The binder, a nanobody, covers a surface made mostly of β-strands on a DUF3224 domain-containing protein from Actinophytocola sp., where aromatic and aliphatic side chains lie among charged ones. All structures and binding effects here are computed, and none is measured.

Target: MSTKLVASGTFEIGEWDEEVFDDGAGARLGRTRLTKTFAGDLEATSVVHMLAVSVPVDGDLQGVAYVAVERVTGTLGGRTGGFVLTHVAGEAHGMKVAVVPGSGTGDLRGITGECTLVRHANGSHTYAFDYAY

Starting binder: EVQLVESGGGTVQPGGSLRLSCEVSGTFFRIEDMGWDRQAPGKQRELVATITRKGTPYYADSVKGRFAISRDKDKNTVYLEMNNLKPEDTAVYYCDVELSFFDFGFYVYSWGQGTQVTVSS

Modelled complex:
Amino acid sequence: MSTKLVASGTFEIGEWDEEVFDDGAGARLGRTRLTKTFAGDLEATSVVHMLAVSVPVDGDLQGVAYVAVERVTGTLGGRTGGFVLTHVAGEAHGMKVAVVPGSGTGDLRGITGECTLVRHANGSHTYAFDYAY
Amino acid sequence: EVQLVESGGGTVQPGGSLRLSCEVSGTFFRIEDMGWDRQAPGKQRELVATITRKGTPYYADSVKGRFAISRDKDKNTVYLEMNNLKPEDTAVYYCDVELSFFDFGFYVYSWGQGTQVTVSS
Repeated sequence: MSTKLVASGTFEIGEWDEEVFDDGAGARLGRTRLTKTFAGDLEATSVVHMLAVSVPVDGDLQGVAYVAVERVTGTLGGRTGGFVLTHVAGEAHGMKVAVVPGSGTGDLRGITGECTLVRHANGSHTYAFDYAY
Repeated sequence: EVQLVESGGGTVQPGGSLRLSCEVSGTFFRIEDMGWDRQAPGKQRELVATITRKGTPYYADSVKGRFAISRDKDKNTVYLEMNNLKPEDTAVYYCDVELSFFDFGFYVYSWGQGTQVTVSS
């Protein structure tokens, strides 16, 4: 039916901020806004809005779950436009990053897909994006 | 918003000692490596010392043997003991911290406002 397409490359985290909004017993809830710059098959920028949960483990905070929306703007495989990703992450879900159906704009209208994000031991970040129209 | 509060700077004569401290608060990220950079007037910022979460220190060659870095994990505080200070050590000293949401690959970095160290000849 739809042609399956693959994109890969790297990304860098740019500007960021955070706010702890609930420091209750057992867990700390926060929000962060951060920017990304993508290189490779996706040449784009994005803004991420994240809500997250950290818990104390052996005196350290451990990030254990988050949800986010991410607006991506740029060029993917020669098509220019934008789309929105959702992130759902935690023990029950793993990390799931997917295009919001209907969010595509410009030449990216109709885009669907799922994304895998990896931070490597050397500090670099890569993505693998499986998408279709 | 994450806060990094440096203290302990000041003016000393050559051969003197100072102890810097920096407390980190207001974050939901895990605190990874902590450290100190410095910047003298007209010079580029340079690494002075870092210390890992596990307590392993690293020093720039220019301060090795004279400075000691340590951290108190319970207080989220890093210290820099500066001994045998020289005029060349005059600079603004900045606390720095690596912060992570490790399981999900988010690493970010923050620096404090700095504290002045002056070694008068």

Numbering runs sequentially along each chain, not by an antibody scheme. Each variant is made from the current lead, the best design so far, which at first is the starting binder.

The first variant changes F to W at position 101 in CDR3, where the phenylalanine rests against target A52, V53, G63, A65 and Y66. Predicted affinity worsens sharply. No reliable binding arrangement emerges, perhaps because the larger indole cannot fit this site.

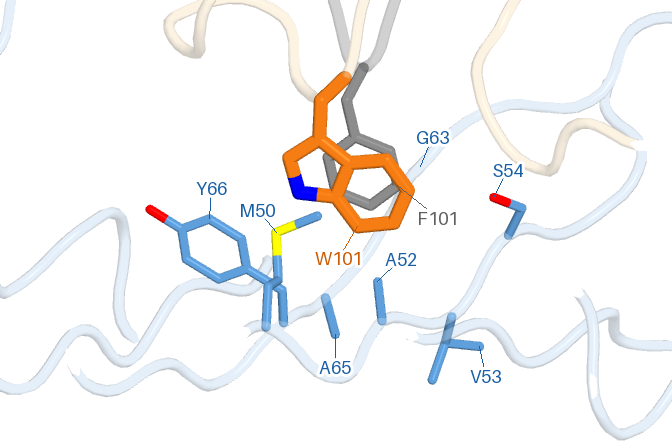
F to W at position 101 near target A52, V53, A65 and Y66, with the old side chain gray, the new one orange and target residues blue. Only one of the repeated predictions is pictured each time, with dashes for its possible hydrogen bonds; some don't hold up in repeat predictions, and the text doesn't count them.

In CDR1, G to V at position 26 replaces a glycine that grazes target E18 and V20. The modelled complex is likely far looser than with the current lead. The binder cannot be placed with confidence; valine's branch next to the backbone may strain the loop.

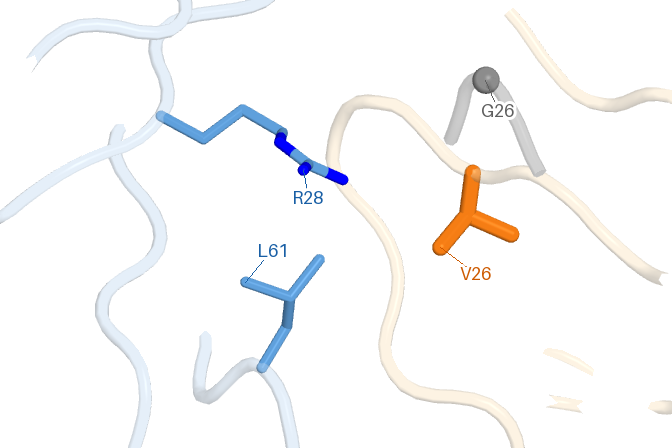
G to V at position 26, laid onto the earlier pose, with target R28 and L61.

The next variant pairs G to L at position 26 with F to G at position 102, a CDR3 phenylalanine with no stable target contact. Predicted binding is better, and this becomes the current lead. L26, which branches farther out than valine, meets target V20 and R28, while G102 brushes target Q62 and G63. This variant alone cannot divide the credit.

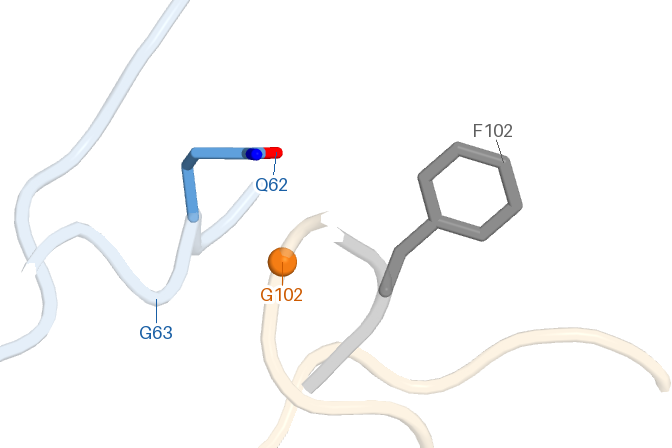
F to G at position 102, with target Q62 and G63.

G to A at position 105 comes with F to R at position 106. The glycine skims target R119 and H125, and the phenylalanine lies against target I13 and M50. Computed affinity falls steeply. A105 makes no lasting contact, and R106 sits beside target R119. Trading hydrophobic packing for like-charge repulsion is a plausible cause, though neither edit is isolated.

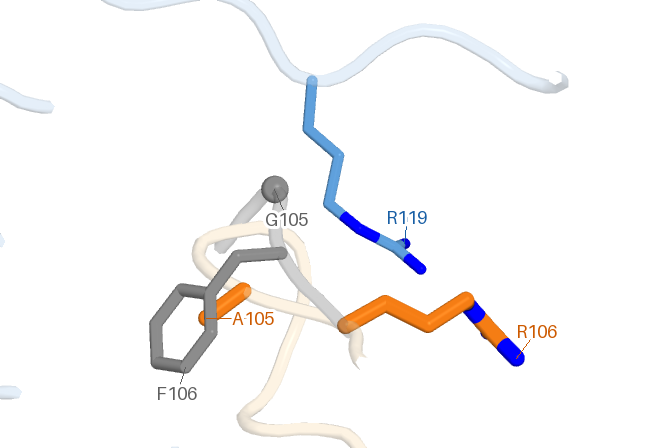
G to A at position 105 and F to R at position 106, with target R119 and the old binder laid onto the new pose.

Y to M at position 109 alters a CDR3 residue with a backbone hydrogen bond to target W16. The predicted complex is about as tight as the current lead's, so the edit is dropped. Methionine only grazes W16, suggesting that the tyrosine contributes little.

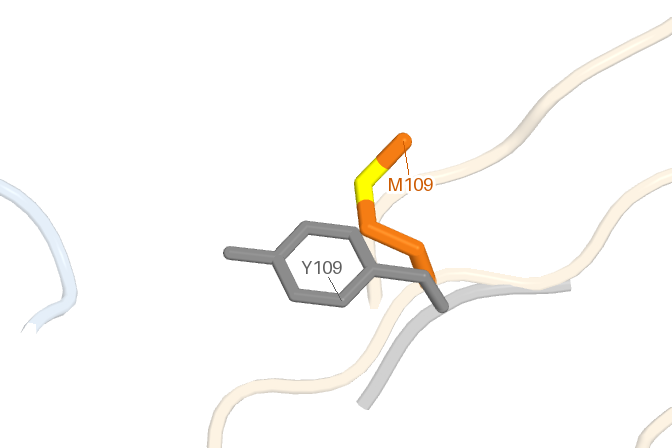
Y to M at position 109, with no target residue near enough to draw.

F to I at position 28 removes a CDR1 ring lying among target E18, V20, R28, G30, R31, T32 and A52. Modelled binding is essentially unaffected, and the phenylalanine stays. Isoleucine retains packing only with target R28 but keeps the backbone hydrogen bonds to target E18 and S54, which may matter more than the ring.

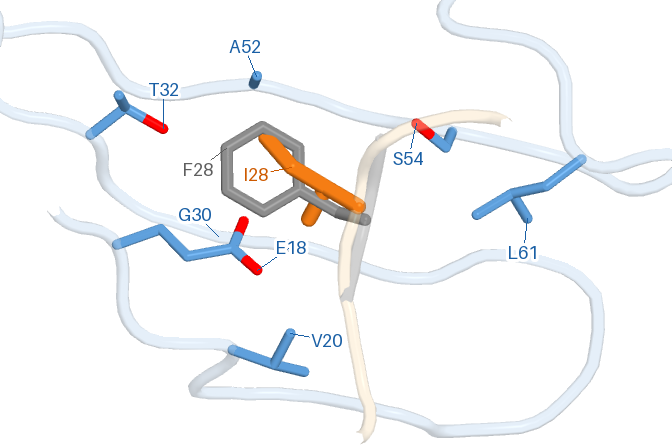
F to I at position 28, with target E18, V20, T32, A52 and S54.

F to L at position 104 replaces a CDR3 ring touching target V64, A65, Y66, A89, G90 and M95. Predicted affinity is maintained, and the current lead stands. Leucine reaches only V64, but new backbone hydrogen bonds, from binder G102 to target R119 and binder Y107 to target H125, may compensate.

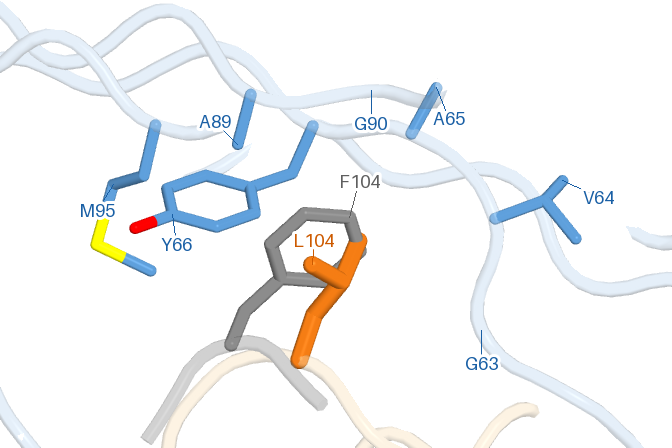
F to L at position 104, with target V64, Y66, A89 and M95.

F to L at position 29 changes a CDR1 residue that contacts target W16 and E18. The computed complex is likely tighter, making this the current lead. Leucine keeps the W16 contact, binder F28 now reaches W16 too, and binder G105 gains a backbone hydrogen bond to target H125. A smaller hydrophobic side chain may let the loops settle closer.

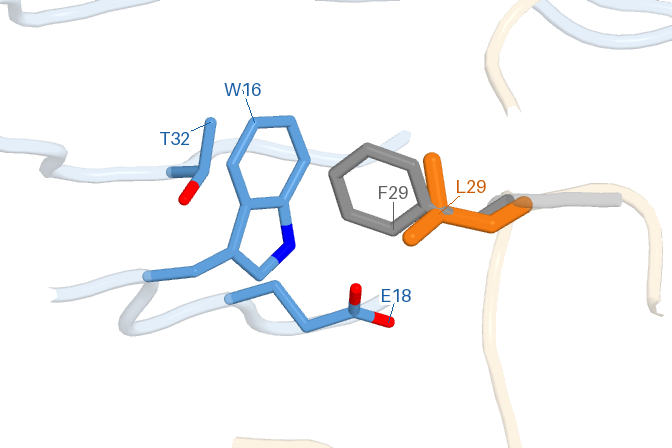
F to L at position 29, with target W16, E18 and T32.

G to F at position 102 restores the original ring where glycine lightly touches target Q62 and G63. Binding is predicted to be worse, so the glycine stays. The ring contacts target G63 and V64, but binder F104 loses target G90 and binder Y109 loses a hydrogen bond to target R119. Glycine probably suits the loop's shape, and likely supplied at least part of the earlier paired gain.

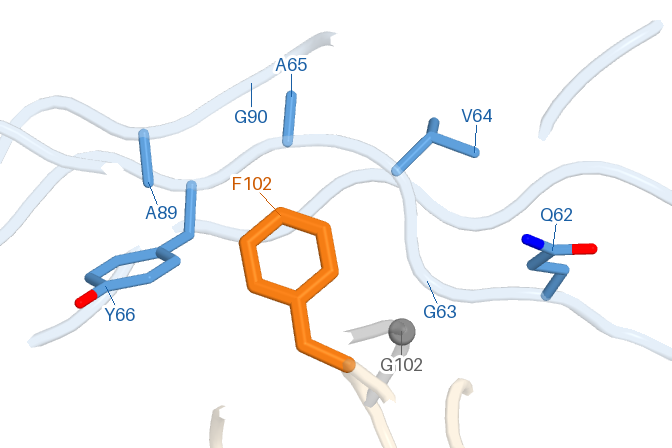
G to F at position 102, with target Q62, G63 and V64.

G to L at position 105 adds a side chain where the backbone hydrogen-bonds to target H125. Computed affinity holds level, and the edit is not kept. Leucine preserves that bond and meets target L117, V118 and R119, but the bond from binder Y109 to R119 disappears, possibly offsetting the added packing.

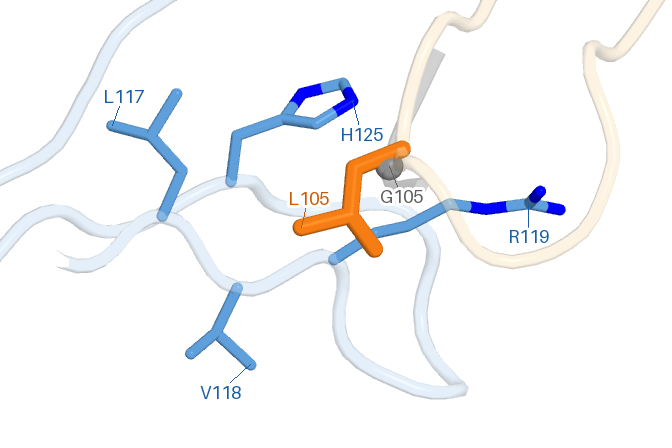
G to L at position 105, with target L117, V118, R119 and H125.

T to Y at position 27 replaces a CDR1 threonine that hydrogen-bonds to target E18 and, through the backbone, to target R28. The predicted complex is likely much looser than with the current lead. No dependable pose is found; a bulky ring probably cannot reproduce the small hydroxyl side chain's close fit.

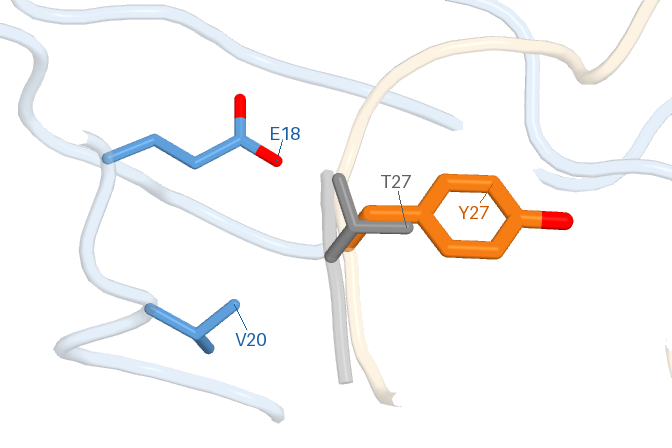
T to Y at position 27, with target E18 and V20.

L to N at position 29 is combined with F to A at position 104. The leucine touches target W16, and the phenylalanine touches target V64, Y66, A89, G90 and M95. Modelled binding is far worse. The binder's placement becomes uncertain, plausibly because both loops give up hydrophobic contact, though either edit could be responsible.

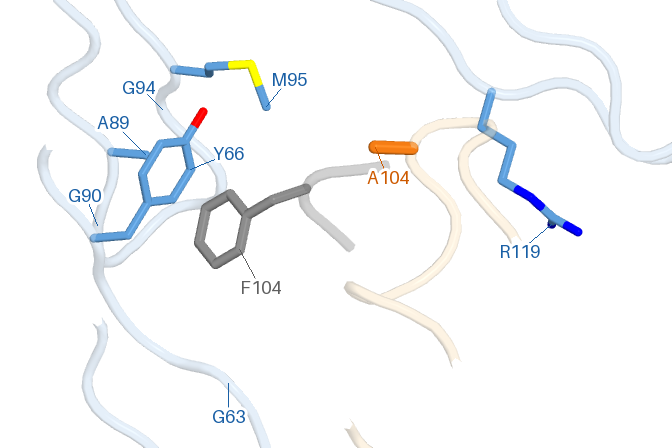
F to A at position 104, laid onto the earlier pose, with target Y66, A89, G90 and M95.

G to P at position 105 again replaces the glycine bonded to target H125. Predicted affinity improves, and this becomes the current lead. Proline gives up that bond but nestles against target M95 and L117, while binder D103 gains a salt bridge to target R119 and binder F106 regains target I13. Since leucine also adds packing without a benefit, proline's stiffening of the loop may be the difference.

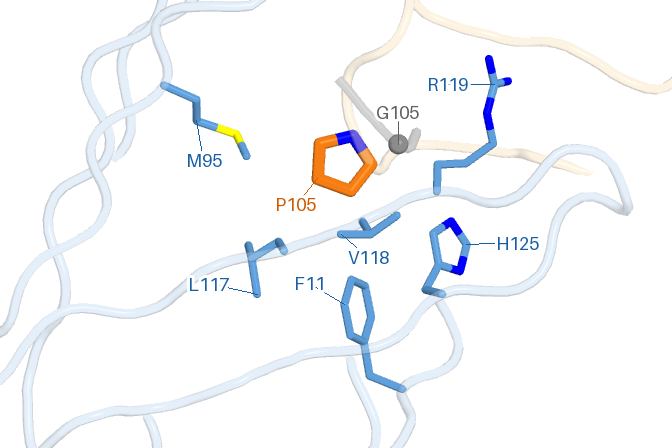
G to P at position 105, with target M95, L117, R119 and H125.

L to R at position 99 changes a CDR3 residue that now has no consistent target contact. The modelled complex is likely no tighter or looser, so the leucine remains. Arginine forms a salt bridge with target E18, but the one between binder D103 and target R119 is lost, perhaps an even trade.

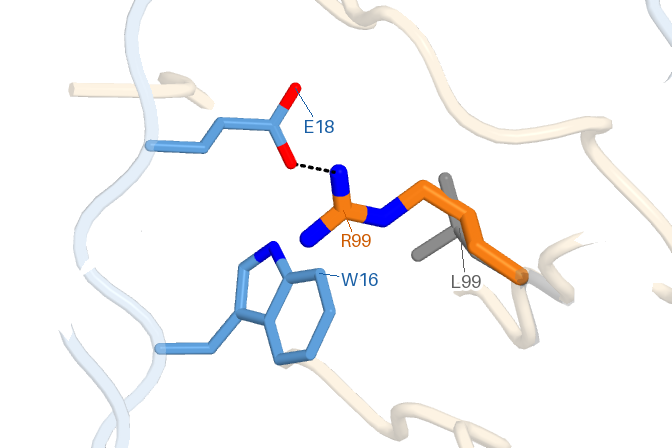
L to R at position 99, with target W16 and E18.

F to Y at position 28 adds a hydroxyl to the ring lying against target W16, E18, R28, G30, T32 and A52. Predicted binding is about the same, and the edit is not adopted. Tyrosine keeps both backbone bonds and adds a hydrogen bond to T32, which may only repay the cost of shedding water.

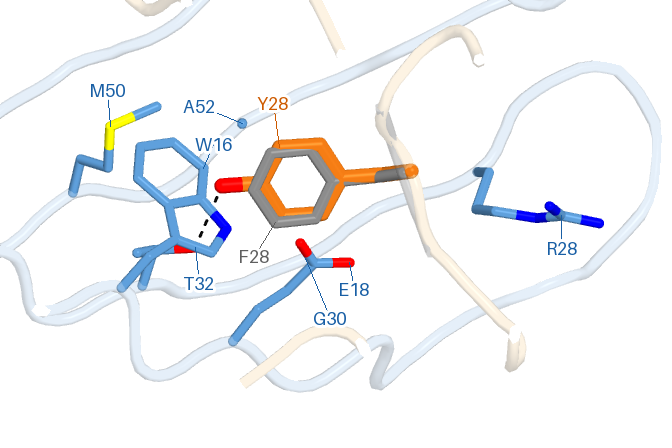
F to Y at position 28, with target W16, E18, R28, T32 and A52.

The best design overall carries G to L at position 26, F to L at position 29, F to G at position 102 and G to P at position 105. It is predicted to bind far better than the starting binder, with a confidently modelled interface.

Final binder: EVQLVESGGGTVQPGGSLRLSCEVSLTFLRIEDMGWDRQAPGKQRELVATITRKGTPYYADSVKGRFAISRDKDKNTVYLEMNNLKPEDTAVYYCDVELSFGDFPFYVYSWGQGTQVTVSS

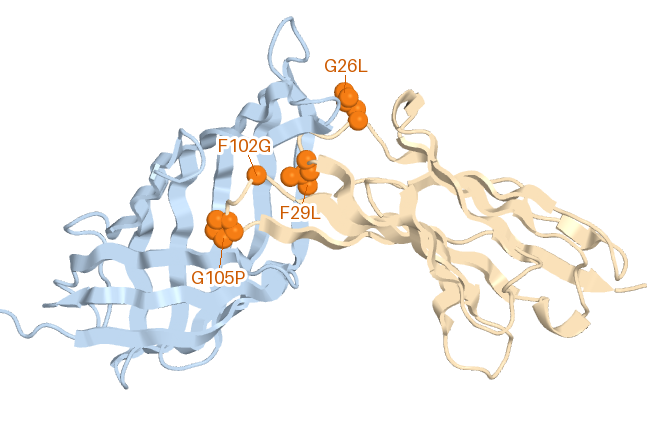
The whole final complex, with the target pale blue, the binder pale orange and side chains that differ from the start as orange spheres.

Against this target, the predictions favor a hydrophobic CDR3: binder F101 at target A52, V53 and Y66, phenylalanine or leucine at 104 near target V64, and binder F106 at target I13 and M50. Glycine at 102 and proline at 105 appear to shape that loop. In CDR1 they favor binder T27 bonded to target E18 and leucine at 29 against target W16. Position 26 accommodates leucine, and position 28 accepts phenylalanine, tyrosine or isoleucine with its backbone bonds intact. Salt bridges from binder R53 and K73 to target D60, and from binder D103 to target R119, complete the modelled interface, though their value is not tested directly.

The predictions argue against tryptophan at 101, tyarosine-sized bulk at 27, valine at 26 and phenylalanine at 102. On the evidence of paired edits only, they also discourage a positive charge at 106 and stripping hydrophobic bulk from 29 and 104 together.